A methionine leads a run of hydrophobic residues along a strand near the N-terminus of this target, an OmpR/PhoB-type domain-containing protein from Candidatus Curtissbacteria. A 66-residue minibinder is edited against it, and each mutant is compared with the reference, the best design so far. Every structure and binding outcome here is a computer prediction, not a measurement.

Target sequence: MAGERVSMILLFPEEQRASVVKALNTIDGVRVMEPSPVFNHEYFTFDSRQHTIRANGKSVHLAPVESRLMSLLALNVNEVVTKEDLICFALQTDVICDSDMQTLKTHVYYLRRKLDPIVDGSEAIERIVKVGYKLVDKSLC

Starting binder: GRRALLRVRLRYDRRRGRARRAVPLGPATPDALADLLRNANVRFFPAPPRVRRRLLRALAPVFARQ

Structure prediction before any mutation:
């Protein structure tokens, strides 16, 4: 029987993990998994445990905020992640301040610069004005 | 506080998994449930509307007591 398969990423406060997993397990047909630490983009490999981007035999280290940005973007590749969600996860804050958008832009800039030797960083991490950012992988469209 | 990520996969039988009657969202409409979980800092990516509503219903009790 063909069933529709759905896969999604849930972002939530860490202290609620056990309760969230318990609640999700009450739903028939739900599988709860840790996200893979490794993402294979068409042109590079991102490893969230090692905080690295690898391509062409070379490895580039990502700062912690850059690694968290890439983690959330890669888990949602080709889908827009809102600026609010990127701020909350990458900056690890529950409260969004006025300056956080500029801080987000700065860290995306640094991440794009680290991608530039491999791909056009601005093309790979596309800004959707007033909404957020998207990691683009045309091979997965 | 720290944020967590989980991947959630659901095999959704169209006949069995689709409510023939929408989840009653009277005072707690889809937007109201989403706002409740947003206030508890819960997000879903990407989520088809029917799957999102099912997950919201399961998760709402976890966060309604906060």
């Amino acid at each position: 029987m063909a069933g529709e398969r759905v896969s999604m990423i849930l972002l939530f406060p860490e202290e609620q993990r056990a309760s969230v997993v318990k609640a999700l397990n009450t739903i028939d047909g739900v599988r709860v998994m840790e996200p893979s630490p490794v993402f294979n983009h068409e042109y590079f490999t991102f490893d969230s445990r090692q905080h690295t981007i690898r391509a062409n035999g070379k490895s580039v280290h990502l700062a912690p905020v850059e690694s968290r940005l890439m983690s959330l973007l890669a888990l949602n590749v080709n889908e827009v992640v809102t600026k609010e969600d990127l701020i909350c996860f990458a900056l690890q804050t529950d409260v969004i301040c006025d300056s956080d958008m500029q801080t987000l832009k700065t860290h995306v800039y640094y991440l794009r610069r680290k991608l530039d030797p491999i791909v056009d960083g601005s093309e790979a991490i596309e800004r959707i004005v007033k909404v957020g950012y998207k990691l683009v992988d045309k091979s997965l469209c | 506080g720290r944020r967590a990520l989980l991947r959630v996969r659901l095999r959704y039988d169209r006949r069995r998994g689709r409510a023939r009657r929408a989840v009653p969202l009277g005072p707690a409409t889809p937007d109201a449930l989403a706002d409740l979980l947003r206030n508890a800092n819960v997000r879903f990516f990407p989520a088809p509307p029917r799957v999102r509503r099912r997950l919201l219903r399961a998760l709402a009790p976890v966060f309604a007591r906060q």

## Mutant 1: F45Y

Problem. The starting design has no reliable pose, so F45, in its second strand, has no known partner. What does adding a hydroxyl with F45Y do?

Solution. The mutant ranks lower. Its placement is uncertain too, so no contact explains the result.

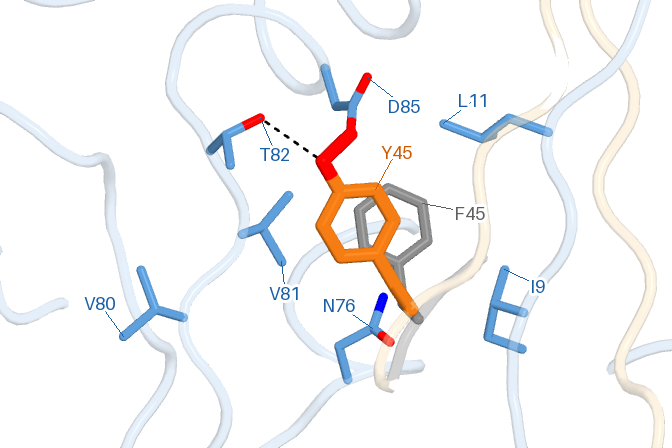
F45Y near target I9, N76 and D85, with the old side chain gray, the new one orange and target residues blue. Dashes in these pictures mark polar contacts in a single prediction; the text follows the consensus of the predictions, so the two can differ.

## Mutant 2: A58G/L59M

Problem. Binder A58 and L59 lie in the third helix, with no trustworthy contacts. How does A58G/L59M fare?

Solution. Predicted binding is weaker, and the pose stays unresolved. Glycine tends to loosen helices, but neither edit is tested alone.

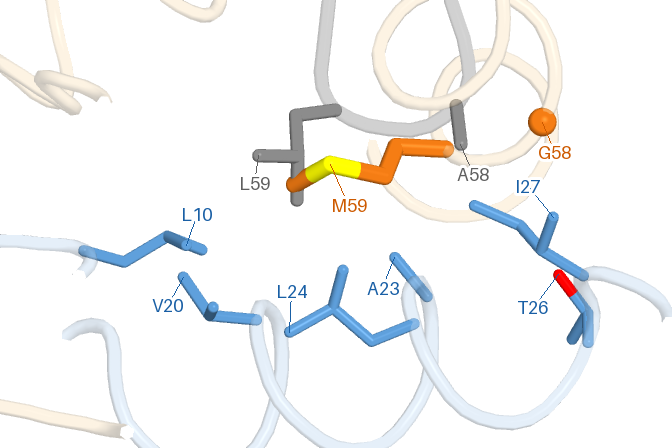
A58G/L59M with target L10, V20, L24 and I27.

## Mutant 3: A4V/R9H

Problem. A4V/R9H adds a branched side chain to the binder's first strand and removes a charge, at positions with no established partners. What follows?

Solution. The pair ranks lower. Without a dependable pose, the cause is unknown.

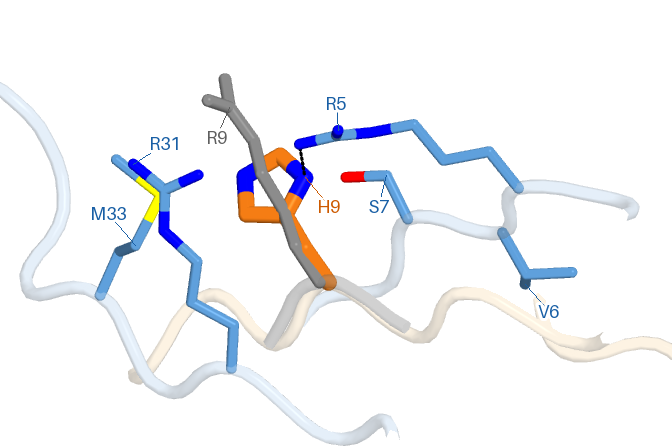
R9H with target S7, R31 and M33.

## Mutant 4: R43Y

Problem. Binder R43, in the second strand, has no assignable contacts. How does trading its charge for a ring, R43Y, compare?

Solution. Predicted binding weakens. The mutant also fails to settle on the target, leaving the reason open.

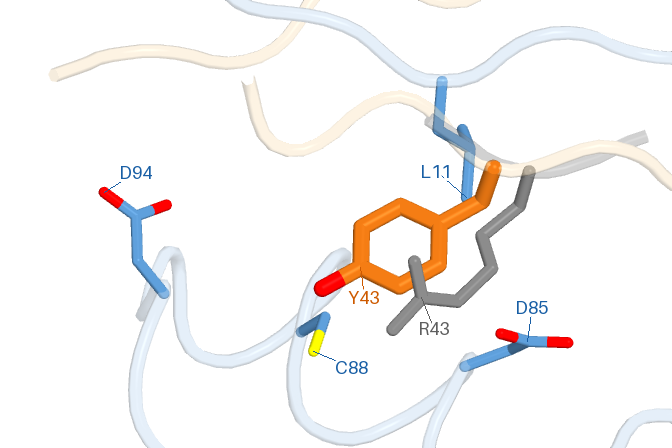
R43Y with target L11, D85 and D94.

## Mutant 5: R11L

Problem. R11L makes the binder's first strand more hydrophobic, at an arginine whose partners are uncertain. What is the effect?

Solution. This mutant ranks below the reference, with no credible interface to show why.

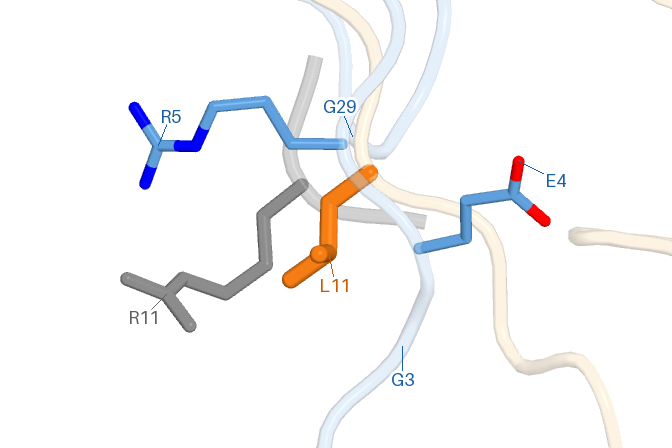
R11L with target G3, E4 and R5.

## Mutant 6: A4L/F63Y

Problem. Binder A4, in the first strand, and F63, in the third helix, lack dependable contacts. What does enlarging both with A4L/F63Y do?

Solution. Binding is predicted to be weaker. The pose remains doubtful, and the two effects cannot be separated.

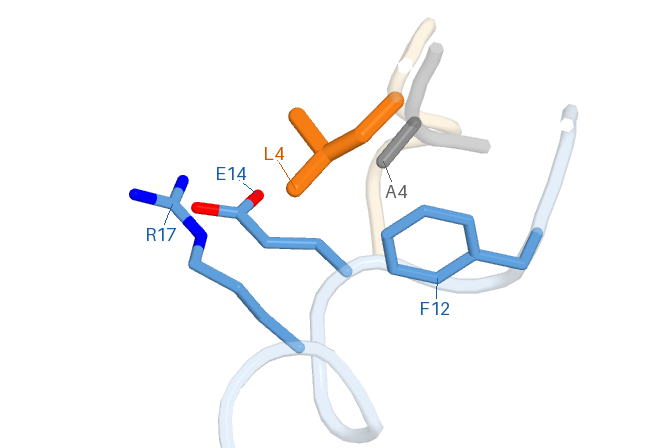
A4L with target F12, E14 and R17, the old binder laid onto the new pose.

## Mutant 7: N41W

Problem. N41W puts a large aromatic into a binder loop, replacing an asparagine with no known partner. Where does it rank?

Solution. It ranks lower, and the modelled complex is too uncertain to suggest a cause.

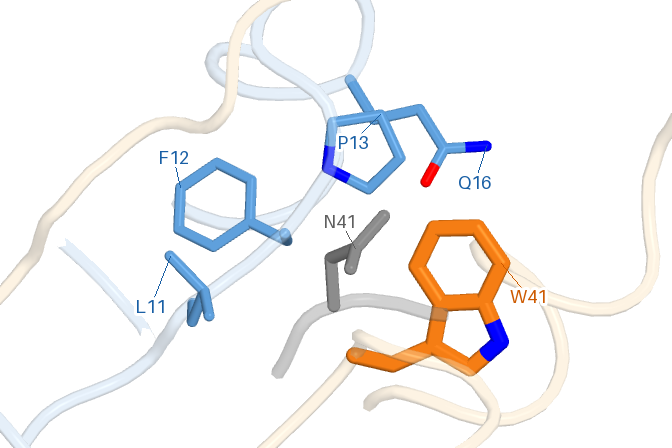
N41W with target L11, F12 and P13, the old binder laid onto the new pose.

## Mutant 8: A4L

Problem. Binder A4 still has no defined contacts. What does A4L do alone?

Solution. Predicted binding is again weaker, without a reliable pose. Leucine here is therefore unfavorable to the starting design even without F63Y.

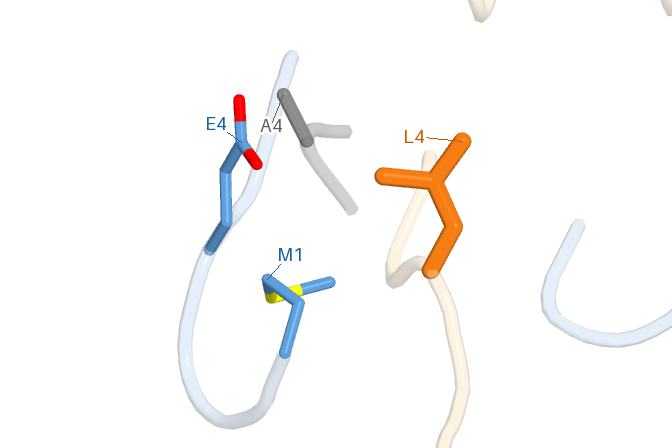
A4L with target M1 and E4, the old binder laid onto the new pose.

## Mutant 9: P46N

Problem. Binder P46 sits in the loop just after the second strand, with no established contacts. What does P46N do?

Solution. Predicted binding is far stronger, and this mutant becomes the reference. A credible pose appears, in which N46 hydrogen-bonds to the backbone of target S7. Proline is rigid and cannot donate a hydrogen bond, so asparagine may both supply a polar anchor and let the neighboring strand fit against the target.

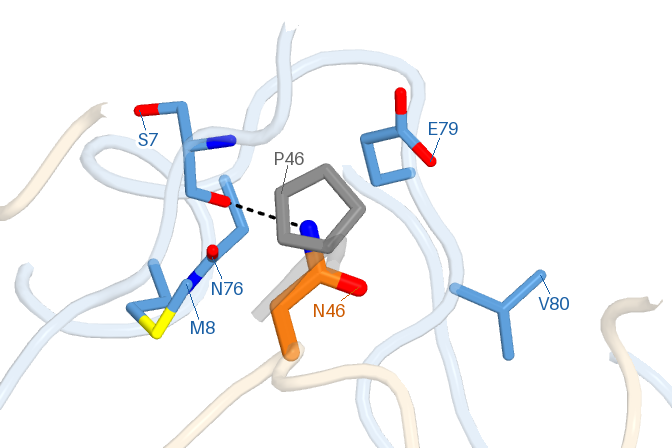
P46N with target S7, M8 and N76.

## Mutant 10: L5M/R14Q

Problem. In the binder's first strand, L5 rests against target L11 and F89, while binder R14, in the first helix, forms a salt bridge with target E4. How does L5M/R14Q compare?

Solution. It ranks lower. M5 keeps both partners and also reaches target I9, P35 and L75, while Q14 holds E4 through a hydrogen bond only. The lost charge pairing or methionine's flexibility could be responsible; touching more residues does not guarantee a gain.

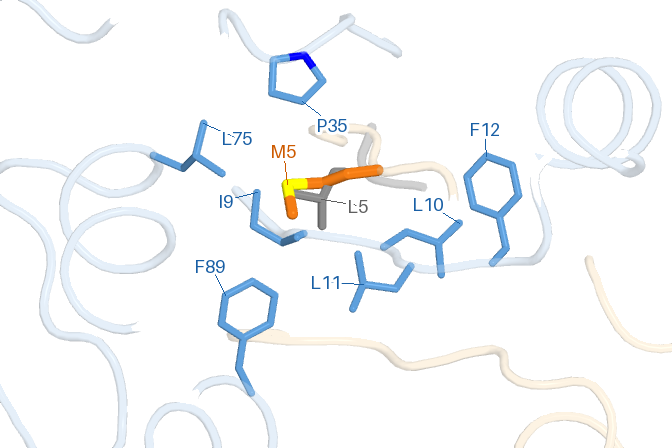
L5M with target I9, L11, P35, L75 and F89.

## Mutant 11: A40M/F63L

Problem. Binder A40, in the second helix, grazes target P13, and binder F63 lies against target Q16 and V20. What comes of A40M/F63L?

Solution. Predicted binding is weaker. M40 only brushes P13 and Q16, and L63 makes scant contact with Q16 and V20. Binder N46 also loses its bond to target S7, and binder L59 leaves target L10. Leucine may be too small to replace the ring against the target's helix, though M40 could contribute.

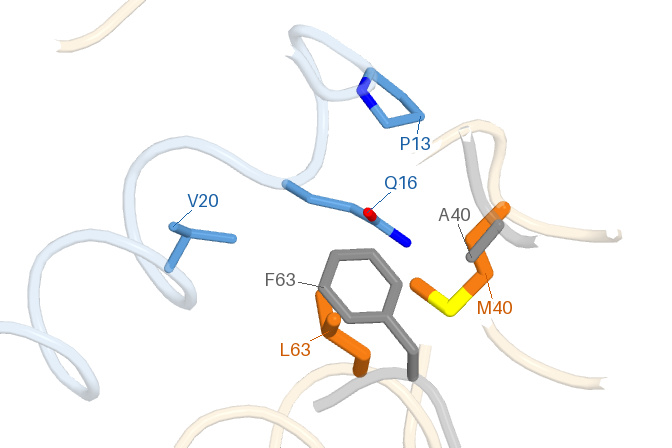
A40M/F63L with target P13, Q16 and V20.

## Mutant 12: A40N

Problem. Binder A40 has only its glancing contact with target P13. What does the polar edit A40N do?

Solution. The mutant ranks higher and is the new reference. N40 stays just as marginal to P13, so contacts do not explain the gain. Asparagine may suit the binder's own shape where the helix gives way to a loop.

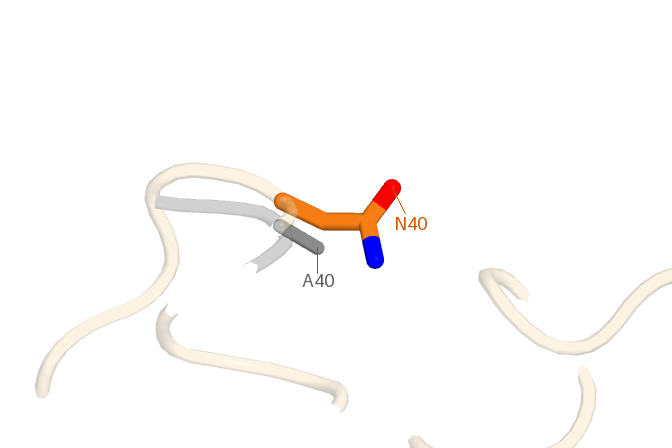
A40N, with no target residue close enough to be drawn.

## Mutant 13: R7Y

Problem. Binder R7, in the first strand, hydrogen-bonds to target S7 and the backbone of target L75. It also lies against target I9 and M33, pairing backbones with the latter. How does R7Y fare?

Solution. Predicted binding is far weaker. Y7 keeps the backbone pairing, touches target S7, I9, M33, L72, L75 and D85, and hydrogen-bonds to D85, but the bonds to S7 and L75 are gone. Binder R2, L6 and V8 gain contacts, while binder R9 loses target S7 and binder F45 loses target L72 and D85. The rigid ring probably intrudes on F45's space, whereas flexible arginine can reach polar partners beside it.

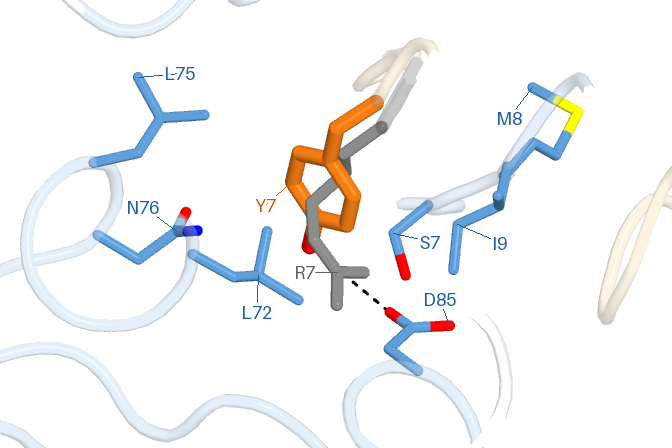
R7Y with target S7, I9, L72, L75 and D85, the old binder laid onto the new pose.

## Mutant 14: V8F

Problem. Binder V8, also in the first strand, pairs its backbone with that of target M8. What does the larger side chain of V8F do?

Solution. It ranks below the reference. F8 keeps the pairing and meets target M8, L10, L24, V30 and V32, and binder V42 gains target L10. However, binder R9 loses target S7, binder V51 loses target V6, and binder N46 loses the hydrogen bond it makes to target N76 in the reference. The ring suits this hydrophobic patch chemically, but its bulk seems to displace other parts of the binder.

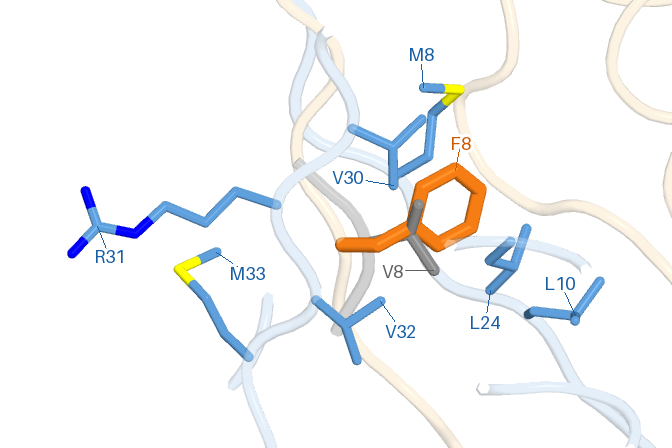
V8F with target M8, L10, L24, V30 and V32.

## Mutant 15: G1S/N41G

Problem. The binder's terminal G1 has no persistent contact, and its loop residue N41 skims target L11, F12, P13 and D94. What happens with G1S/N41G?

Solution. Predicted binding is stronger, and both edits are carried forward. S1 hydrogen-bonds to target E15, while G41 skims the same residues as before. Binder R3 gains a backbone hydrogen bond to target Q92, and binder V42 now meets target F12. Serine may tether the terminus and glycine may ease the loop, but neither can be credited alone.

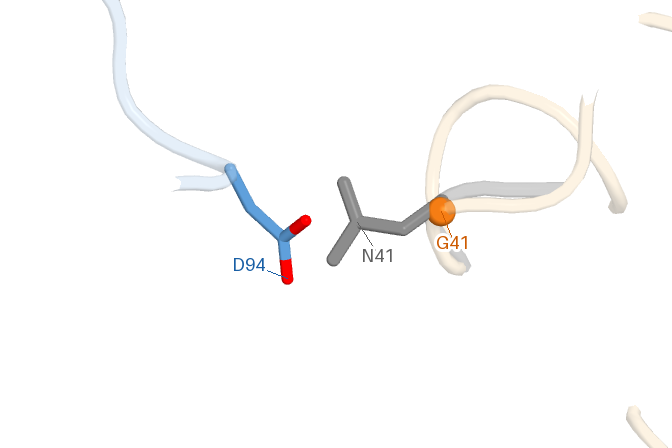
N41G with target D94, the old binder laid onto the new pose.

## Mutant 16: R9A/N39R

Problem. Binder R9 lies against target S7 and M33 and pairs backbones with target R31, whose positive charge is near its own. Binder N39, in the second helix, has no lasting contact. How does R9A/N39R compare?

Solution. Predicted binding is essentially unchanged, and the reference stays. A9 keeps only the backbone pairing, and R39 finds no steady partner. Binder L10 gains target V6, while binder F45 loses target N76. Relief of charge repulsion may offset the lost packing, although R39's share is unknown.

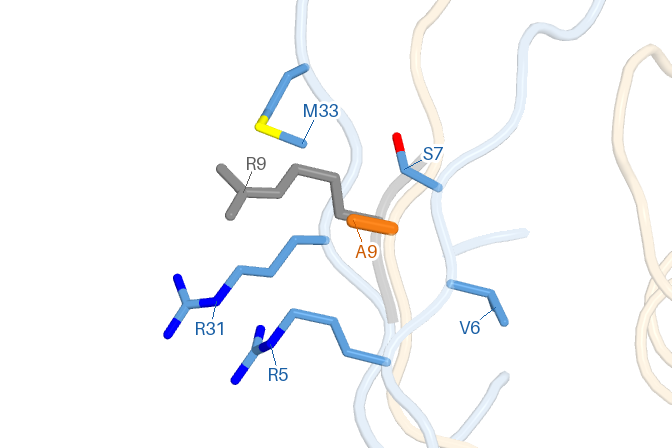
R9A with target S7, R31 and M33.

## What the target wants

The best design is mutant 15, which carries G1S/A40N/N41G/P46N and ranks far above the start, with a confidently predicted interface.

Final binder: SRRALLRVRLRYDRRRGRARRAVPLGPATPDALADLLRNNGVRFFNAPPRVRRRLLRALAPVFARQ

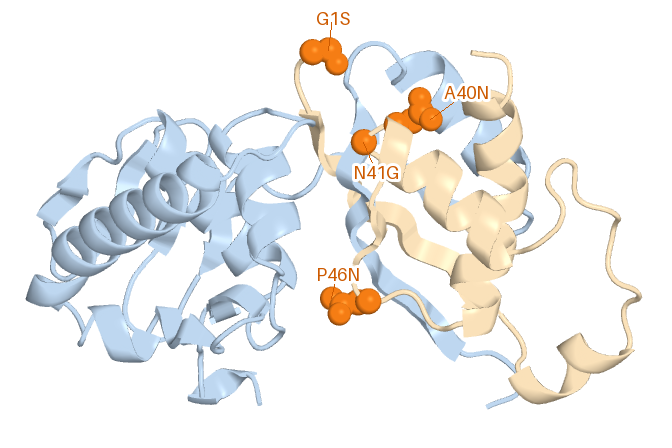
The final complex, with the target pale blue, the binder pale orange and the side chains that differ from the start as orange spheres.

The predictions favor a binder that pairs backbones with the target's strands. Binder positions 4, 6, 8, 10 and 12 bond to target F12, L10, M8, V6 and E4, respectively. Binder 7 and 9 pair with target M33 and R31, and binder 43 and 45 with target L11 and I9.

Hydrophobic side chains surround this framework in the model. Binder L5 and F45 cover target I9 and L72, binder F44 covers target M8 and L10, and binder L59 and F63 meet the target helix at V20. Binder R3 and R43 form salt bridges with target D94 and D85. Most of these roles are read from the final structure, not isolated by edits.

The clearest predicted preferences are asparagine over proline at binder 46, where it finally bonds to target N76, and arginine over tyrosine at binder 7. Compact valine is favored at 8 and asparagine at 40. Paired edits give more tentative support to serine at 1, glycine at 41, arginine at 14 and phenylalanine at 63. Aromatic rings at binder 7 and 8 are best avoided: both add local contacts but cost others, and predicted binding weakens.